Design review: a minibinder for the circovirus replication-associated protein

Target sequence (circovirus replication-associated protein, possibly a single domain): MREIAEEFSEIYVKHGRGLRELALLIGQKPRDFKTEVIVITGPPGCGKSRWAAEFEGSKYYKMKGDWWDGYCGEEVVIIDDFYGWIPFCELLRLTDRYPHKVPVKGAYVEFTSKTIIITSNTPPGNWYSEEKCCVQAMFRRINRWLIFEIDQFKDAPDCMKPYPINY

Starting binder, 72 residues: SSPRARFVIALAKELSKVPEEEQEAAIERVMKLGLTDVEHVYIFNYLFNGGRYELLASAVIAWKRYKRRLAQ

Backbone model:
Amino acid sequence: MREIAEEFSEIYVKHGRGLRELALLIGQKPRDFKTEVIVITGPPGCGKSRWAAEFEGSKYYKMKGDWWDGYCGEEVVIIDDFYGWIPFCELLRLTDRYPHKVPVKGAYVEFTSKTIIITSNTPPGNWYSEEKCCVQAMFRRINRWLIFEIDQFKDAPDCMKPYPINY
Amino acid sequence: SSPRARFVIALAKELSKVPEEEQEAAIERVMKLGLTDVEHVYIFNYLFNGGRYELLASAVIAWKRYKRRLAQ
Repeated sequence: MREIAEEFSEIYVKHGRGLRELALLIGQKPRDFKTEVIVITGPPGCGKSRWAAEFEGSKYYKMKGDWWDGYCGEEVVIIDDFYGWIPFCELLRLTDRYPHKVPVKGAYVEFTSKTIIITSNTPPGNWYSEEKCCVQAMFRRINRWLIFEIDQFKDAPDCMKPYPINY
Repeated sequence: SSPRARFVIALAKELSKVPEEEQEAAIERVMKLGLTDVEHVYIFNYLFNGGRYELLASAVIAWKRYKRRLAQ
């Protein structure tokens, strides 16, 4: 599909709107896989954002707000410093397996990222109101929940050590 | 690990085994133990790792309710 766009690039340069429409058609394979969702929680400064930044793959950093400006199907989406500022139903759709489109300026683009990494200072149970949201649906969509800096439980099998700091 | 940490680990394991009809009462007893936020988060993570998402949601609801009462 990219090869076709490259062959017709001269024609589409002349028609800027047509180029955007062609890019949408070529890049618009709907998601047909479960996006892997990694949640990292712990106190400020414990290495959550560093762990996320060092994860392999092309990265898109989602900013607070409705728009996904600059998103072009990056392998990994980073949602840093999360506390529930994405609407609940939107989070469920992002973290699922079904086709979903996200708004960029002037268009909608298929969400096709293989991994979402969410960093937060609070556990995921704190992000939404249970009175309005079926939070167990969110929990089912999380593949891994890594807890940083639980020194009290450092010997427990599920505890993540803080990210190493240079000595 | 400390005796306190071992108690919390054992508590998480026992809570995960509670029959459905006893879960609400068991959660209420856990909330009254005076556990720290870190200790509650450990229990929540344990329930999450066991796939107990509805029990986890119930425990979080109870925890938030309890914290609101303490803040008053």

The site on the target runs from Pro123, Gly125, Tyr128 and Glu130, past helical Gln136, Phe139 and Arg140 and the strand bearing Trp145 and Ile147, to a loop carrying Gln152 and Phe153. The binder's helix 1 meets that loop, helix 3 spans the loop and strand, and helix 4 covers the rest. Below, residues numbered above 72 always belong to the target. Nothing here is measured: all structures and effects on binding come from computation.

Each step alters the parent sequence, meaning the best design so far, and is compared with it.

Step 1. Leu56→Phe scores far below the parent sequence. Leu56, in helix 4, rests against the target's Phe139, and after the swap the model cannot place the binder reliably. Both side chains are hydrophobic, so the likely trouble is shape: a rigid ring may not fit where leucine does.

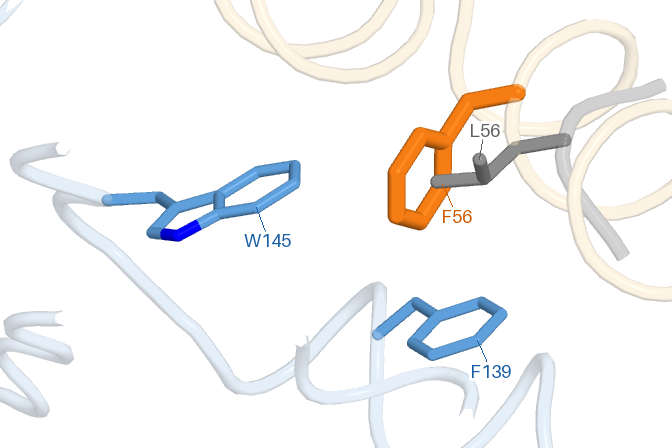
Leu56→Phe beside Phe139 and Trp145, with the old side chain gray, the new one orange and target residues blue. Throughout, dashed lines are the polar contacts of just the one model drawn; the text goes by what most predictions agree on, which may be fewer bonds.

Step 2. With Arg4→Gln, Phe48→Trp and Glu54→Asn, predicted binding is much weaker. Arg4 and Glu54 only graze the target's Gln152 and Gln136 respectively, while Phe48 in helix 3 lies against Ile142 and Trp145. No dependable complex emerges. The larger ring at 48 could crowd its neighbors, but the three effects cannot be separated.

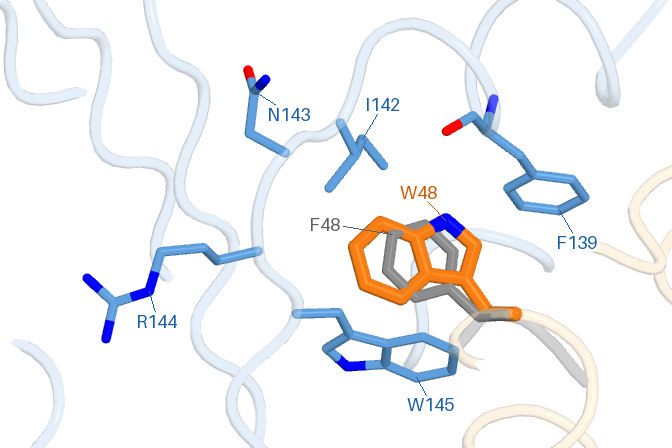
Phe48→Trp overlaid on the parent complex, near target Phe139, Ile142 and Trp145.

Step 3. Tyr42→Phe, Phe44→Tyr and Ala57→Gly give a far inferior design by the score, with no settled binding mode. In the parent, Tyr42 touches the target's Phe153 and Ala156, Phe44 touches Trp145, and Ala57 touches Gln136. The swaps remove one hydroxyl, add another and put helix-weakening glycine into helix 4. Any of these might matter.

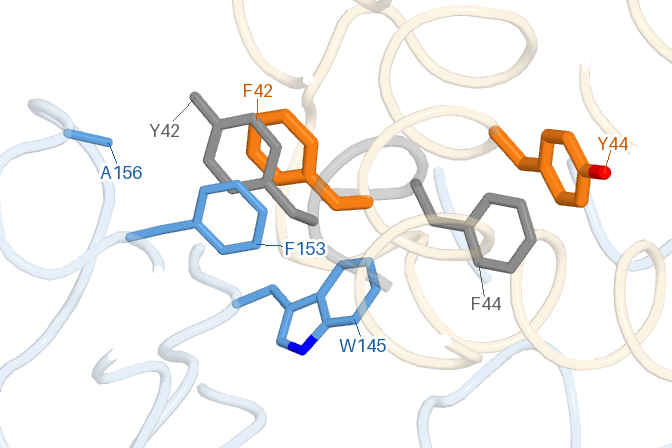
Tyr42→Phe and Phe44→Tyr overlaid on the parent complex, with target Trp145, Phe153 and Ala156.

Step 4. Predicted affinity is much lower with Tyr46→Arg. Tyr46, in helix 3, just brushes the target's Asp158, so arginine might seem to offer a salt bridge, yet the binder's placement becomes uncertain. So slight a contact does not explain the loss; perhaps the ring supports the binder's own fold.

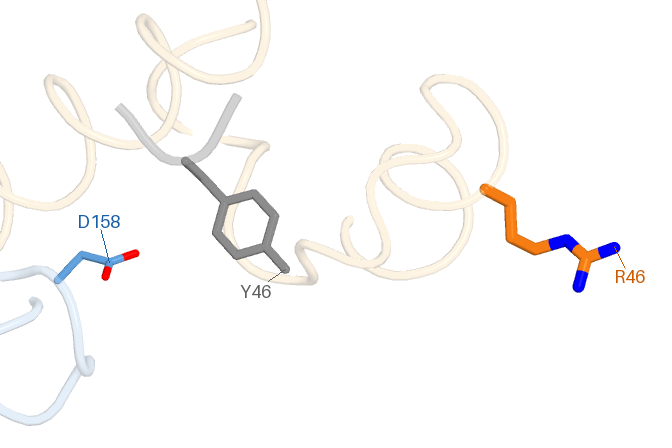
Tyr46→Arg overlaid on the parent complex, beside target Asp158.

Step 5. Glu54→Lys with Ala57→Val greatly reduces predicted binding. Both helix 4 positions face the target's Gln136, Ala57 closely and Glu54 marginally, and the variant has no trustworthy docked structure. Branched valine may need more room than alanine, and lysine reverses a charge near the target's Arg140, but neither swap is tried alone.

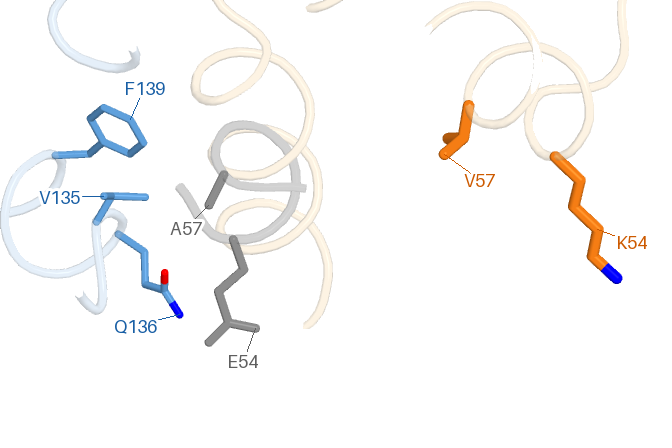
Ala57→Val and Glu54→Lys overlaid on the parent complex, near target Val135, Gln136 and Phe139.

Step 6. Ile9→Met and Tyr53→Asp together score well below the parent sequence, leaving the complex unresolved. Ile9 in helix 1 contacts the target's Phe153 and Ala156, and Tyr53 in helix 4 covers Phe139 and Arg140. Aspartate complements arginine in charge but cannot supply a ring's broad surface. That is a plausible cost, though the more flexible methionine may contribute.

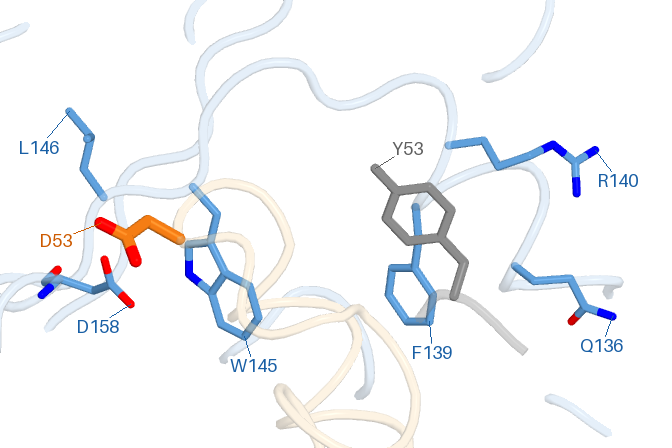
Tyr53→Asp overlaid on the parent complex, near target Gln136, Phe139 and Arg140.

Step 7. For Val38→Met, Tyr53→Val and Lys64→Leu, predicted binding is far weaker. Val38 touches the target's Phe153, and Tyr53 again loses its ring. Lys64, in helix 4, hydrogen-bonds to the backbone of Gly125 and Tyr128 and forms a salt bridge with Glu130, none of which a leucine side chain can do. The model finds no convincing arrangement, and no single swap can be blamed.

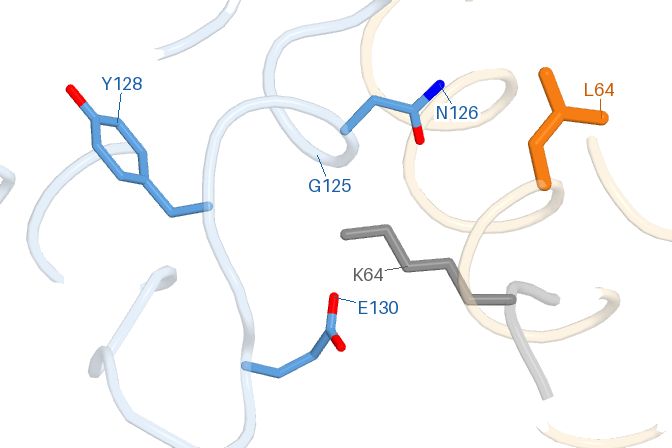
Lys64→Leu overlaid on the parent complex, with target Gly125, Asn126, Tyr128 and Glu130.

Step 8. Glu54→Gln plus Ile61→Arg is markedly inferior by the score. Glu54 lies at the fringe by the target's Gln136, and Ile61 leans on Glu130. Arginine could in principle pair with that glutamate, but no reliable complex forms. It may compete with the binder's Lys64, or losing the charge at 54 may matter.

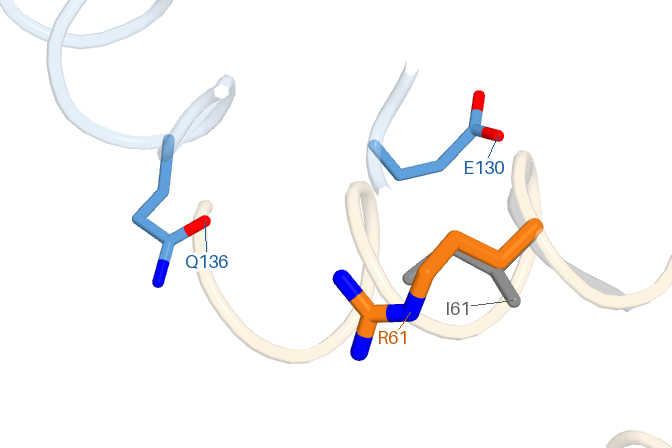
Ile61→Arg overlaid on the parent complex, near target Glu130 and Gln136.

Step 9. Val8→Ile improves predicted binding. This helix 1 position contacts the target's Phe153 before and after, and one extra carbon probably fills the space beside the ring better while preserving the branched shape. Elsewhere, the binder's Glu54 gains a salt bridge with Arg140, and Val38 loses contact with Phe153. This variant becomes the parent sequence.

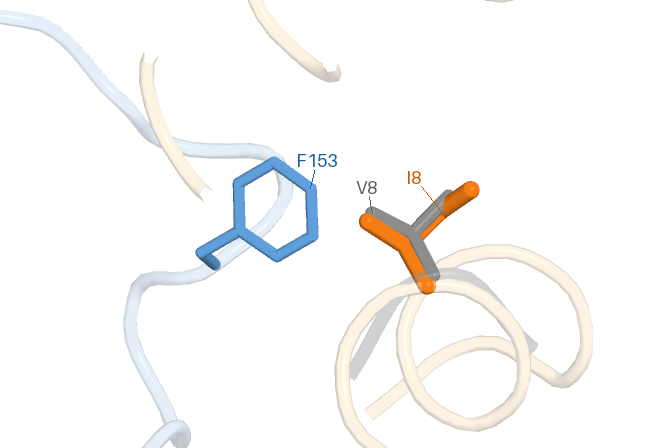
Val8→Ile beside target Phe153.

Step 10. Ala5→Phe, Glu39→Ser and Leu56→Trp bring much lower predicted affinity and no credible placement. Ala5 sits against the target's Gln152 and Phe153, Glu39 hydrogen-bonds to Gln152, and Leu56 meets Phe139. Two large rings may crowd the interface, while serine is probably too short to keep the hydrogen bond. Their separate shares are unknown.

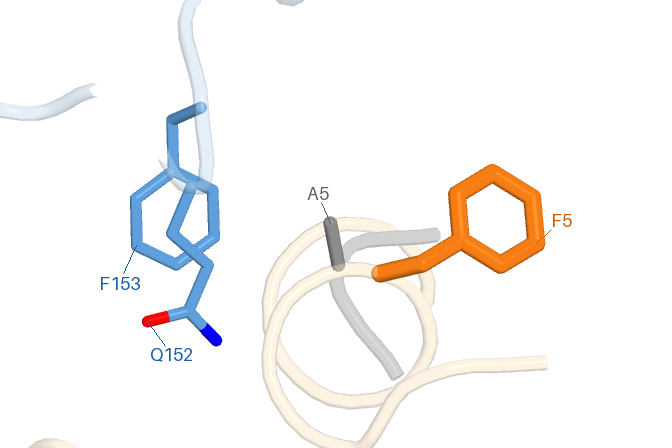
Ala5→Phe overlaid on the parent complex, beside target Gln152 and Phe153.

Step 11. Asn49→Gln scores below the parent sequence. Asn49, in helix 3, has no consistent contact with the target, and the longer amide only skims Trp145. These contacts do not account for the decline.

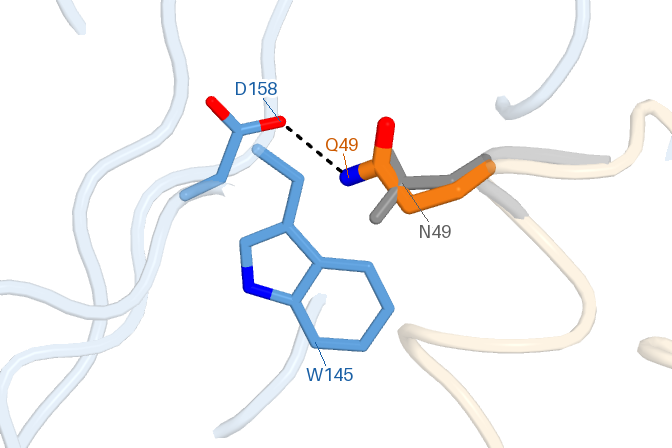
Asn49→Gln near target Trp145 and Asp158.

Step 12. Under Phe48→His, predicted binding is sharply reduced. Phe48 now nestles among the target's Phe139, Ile142 and Trp145, whereas the histidine variant cannot be docked with confidence. A smaller, polar ring may give up hydrophobic contact without, in this sequence, finding compensating hydrogen bonds.

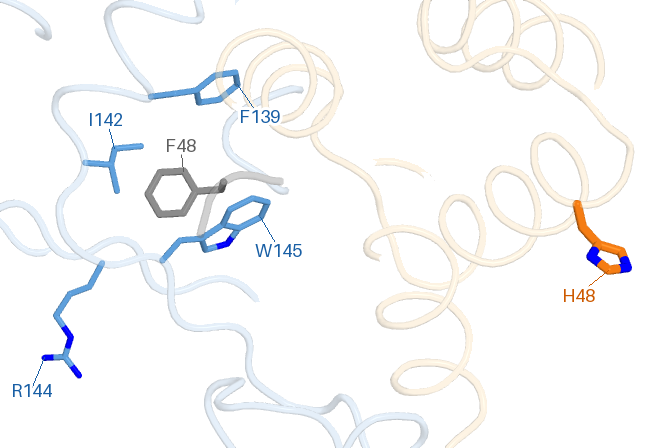
Phe48→His overlaid on the parent complex, among target Phe139, Ile142, Arg144 and Trp145.

Step 13. Phe48→His and Asn49→Gln together are superior by the score, although each loses alone. His48 keeps phenylalanine's contacts with the target's Phe139, Ile142 and Trp145 and adds hydrogen bonds to the backbone of Phe139 and Ile142. Gln49, unlike the unengaged asparagine, lightly touches Cys159. The binder's Tyr42 gains contact with Met160 and Ala57 with Phe139, while the Glu54 salt bridge to Arg140 disappears. The pair may allow a slightly different seating that satisfies histidine's polar atoms, though the contacts do not show why both are needed. Both swaps are carried forward.

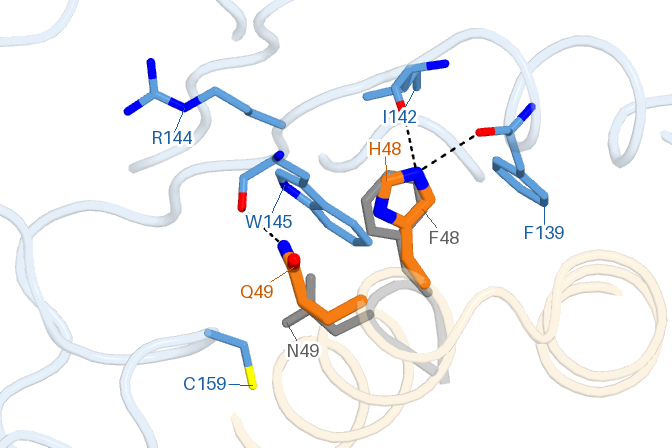
Phe48→His and Asn49→Gln with target Phe139, Ile142, Trp145 and Cys159.

Step 14. Val38→Arg scores far below the parent sequence. Val38, in helix 3, by now rests on the target's Ile150, and the swap leaves the binding mode undetermined. A long, charged side chain probably suits this nonpolar spot poorly. Methionine here also belongs to a losing variant, which is consistent with limited room.

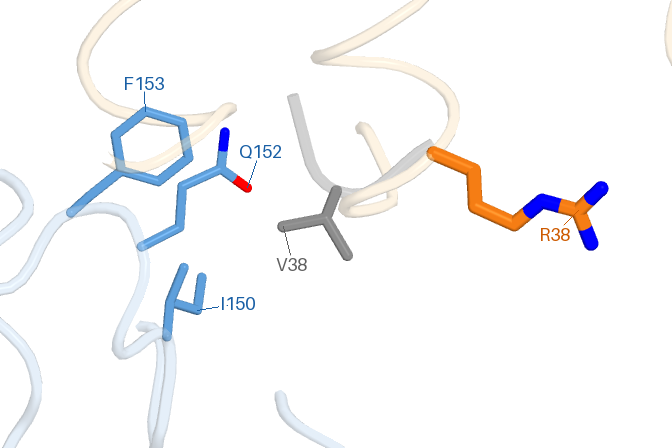
Val38→Arg overlaid on the parent complex, near target Ile150, Gln152 and Phe153.

Step 15. With Glu20→Lys, Phe44→Gln and Gly50→Lys, predicted affinity is higher. Gln44 lies against the target's Trp145 as phenylalanine does, so this contact does not require a ring. Positions 20 in helix 2 and 50 in helix 3 make no lasting target contact before or after, though replacing glycine may steady the helix. The binder's Gln49 gains a hydrogen bond to the backbone of Cys159, and Tyr42 trades side-chain packing with Met160 for Ile150. The credit belongs to the group, and all three swaps join the parent sequence.

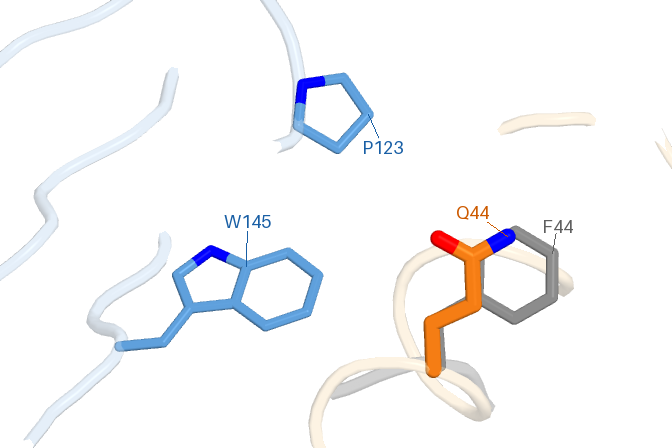
Phe44→Gln beside target Pro123 and Trp145.

Step 16. Leu56→Trp, on its own, makes predicted binding much weaker. Leucine's contact with the target's Phe139 gives way to a complex the model cannot settle. Together with the phenylalanine result in step 1, this suggests that the position has no room for an aromatic ring.

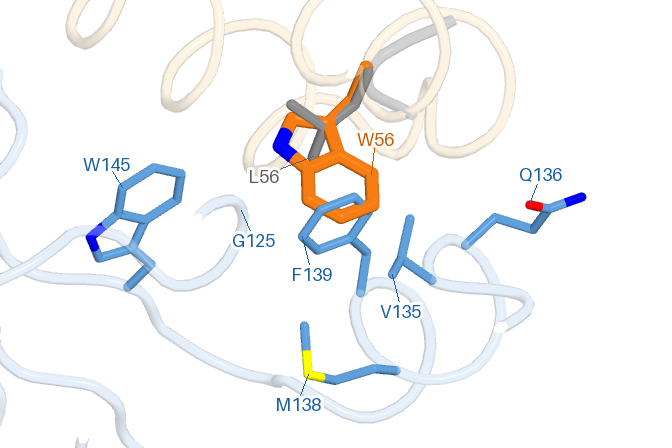
Leu56→Trp overlaid on the parent complex, near target Val135, Met138, Phe139 and Trp145.

The best design overall comes from step 15 and carries Val8→Ile, Glu20→Lys, Phe44→Gln, Phe48→His, Asn49→Gln and Gly50→Lys. It scores far above the starting binder, and its interface is modelled with confidence.

Final binder: SSPRARFIIALAKELSKVPKEEQEAAIERVMKLGLTDVEHVYIQNYLHQKGRYELLASAVIAWKRYKRRLAQ

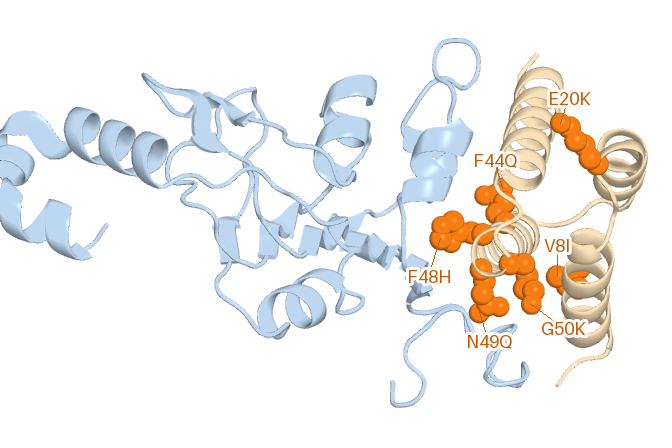
The whole final complex, with the target pale blue, the binder pale orange and side chains that differ from the start shown as orange spheres.

The predictions favor close nonpolar packing around the target's Phe153, Trp145 and Phe139, backed by hydrogen bonds to its backbone. At the Phe153 end, the binder uses small Ala5, branched Ile8 and Ile9, compact Val38 against Ile150, and Glu39 bonded to Gln152. Tyr42 touches Ile150, Phe153 and Pro162 and bonds to the backbone of Met160, a residue Tyr46 also contacts. Around Trp145, Val41 and Gln44 provide packing, and Asn45 bonds to the strand's backbone. His48 and Gln49 add further backbone bonds and are favored only as a pair. Tyr53, Leu56 and Ala57 cover Phe139, while Lys64 and Arg68 supply positive charge to Glu130, with Lys64 also bonding to the backbone of Gly125 and Tyr128.

The clearest things the predictions disfavor are aromatic rings at 56, arginine at 38 or 46, and either half of the 48–49 pair alone. Removing the ring at 53 or the charge at 64, or enlarging 5 or 57, also looks risky, though that evidence comes only from combined swaps.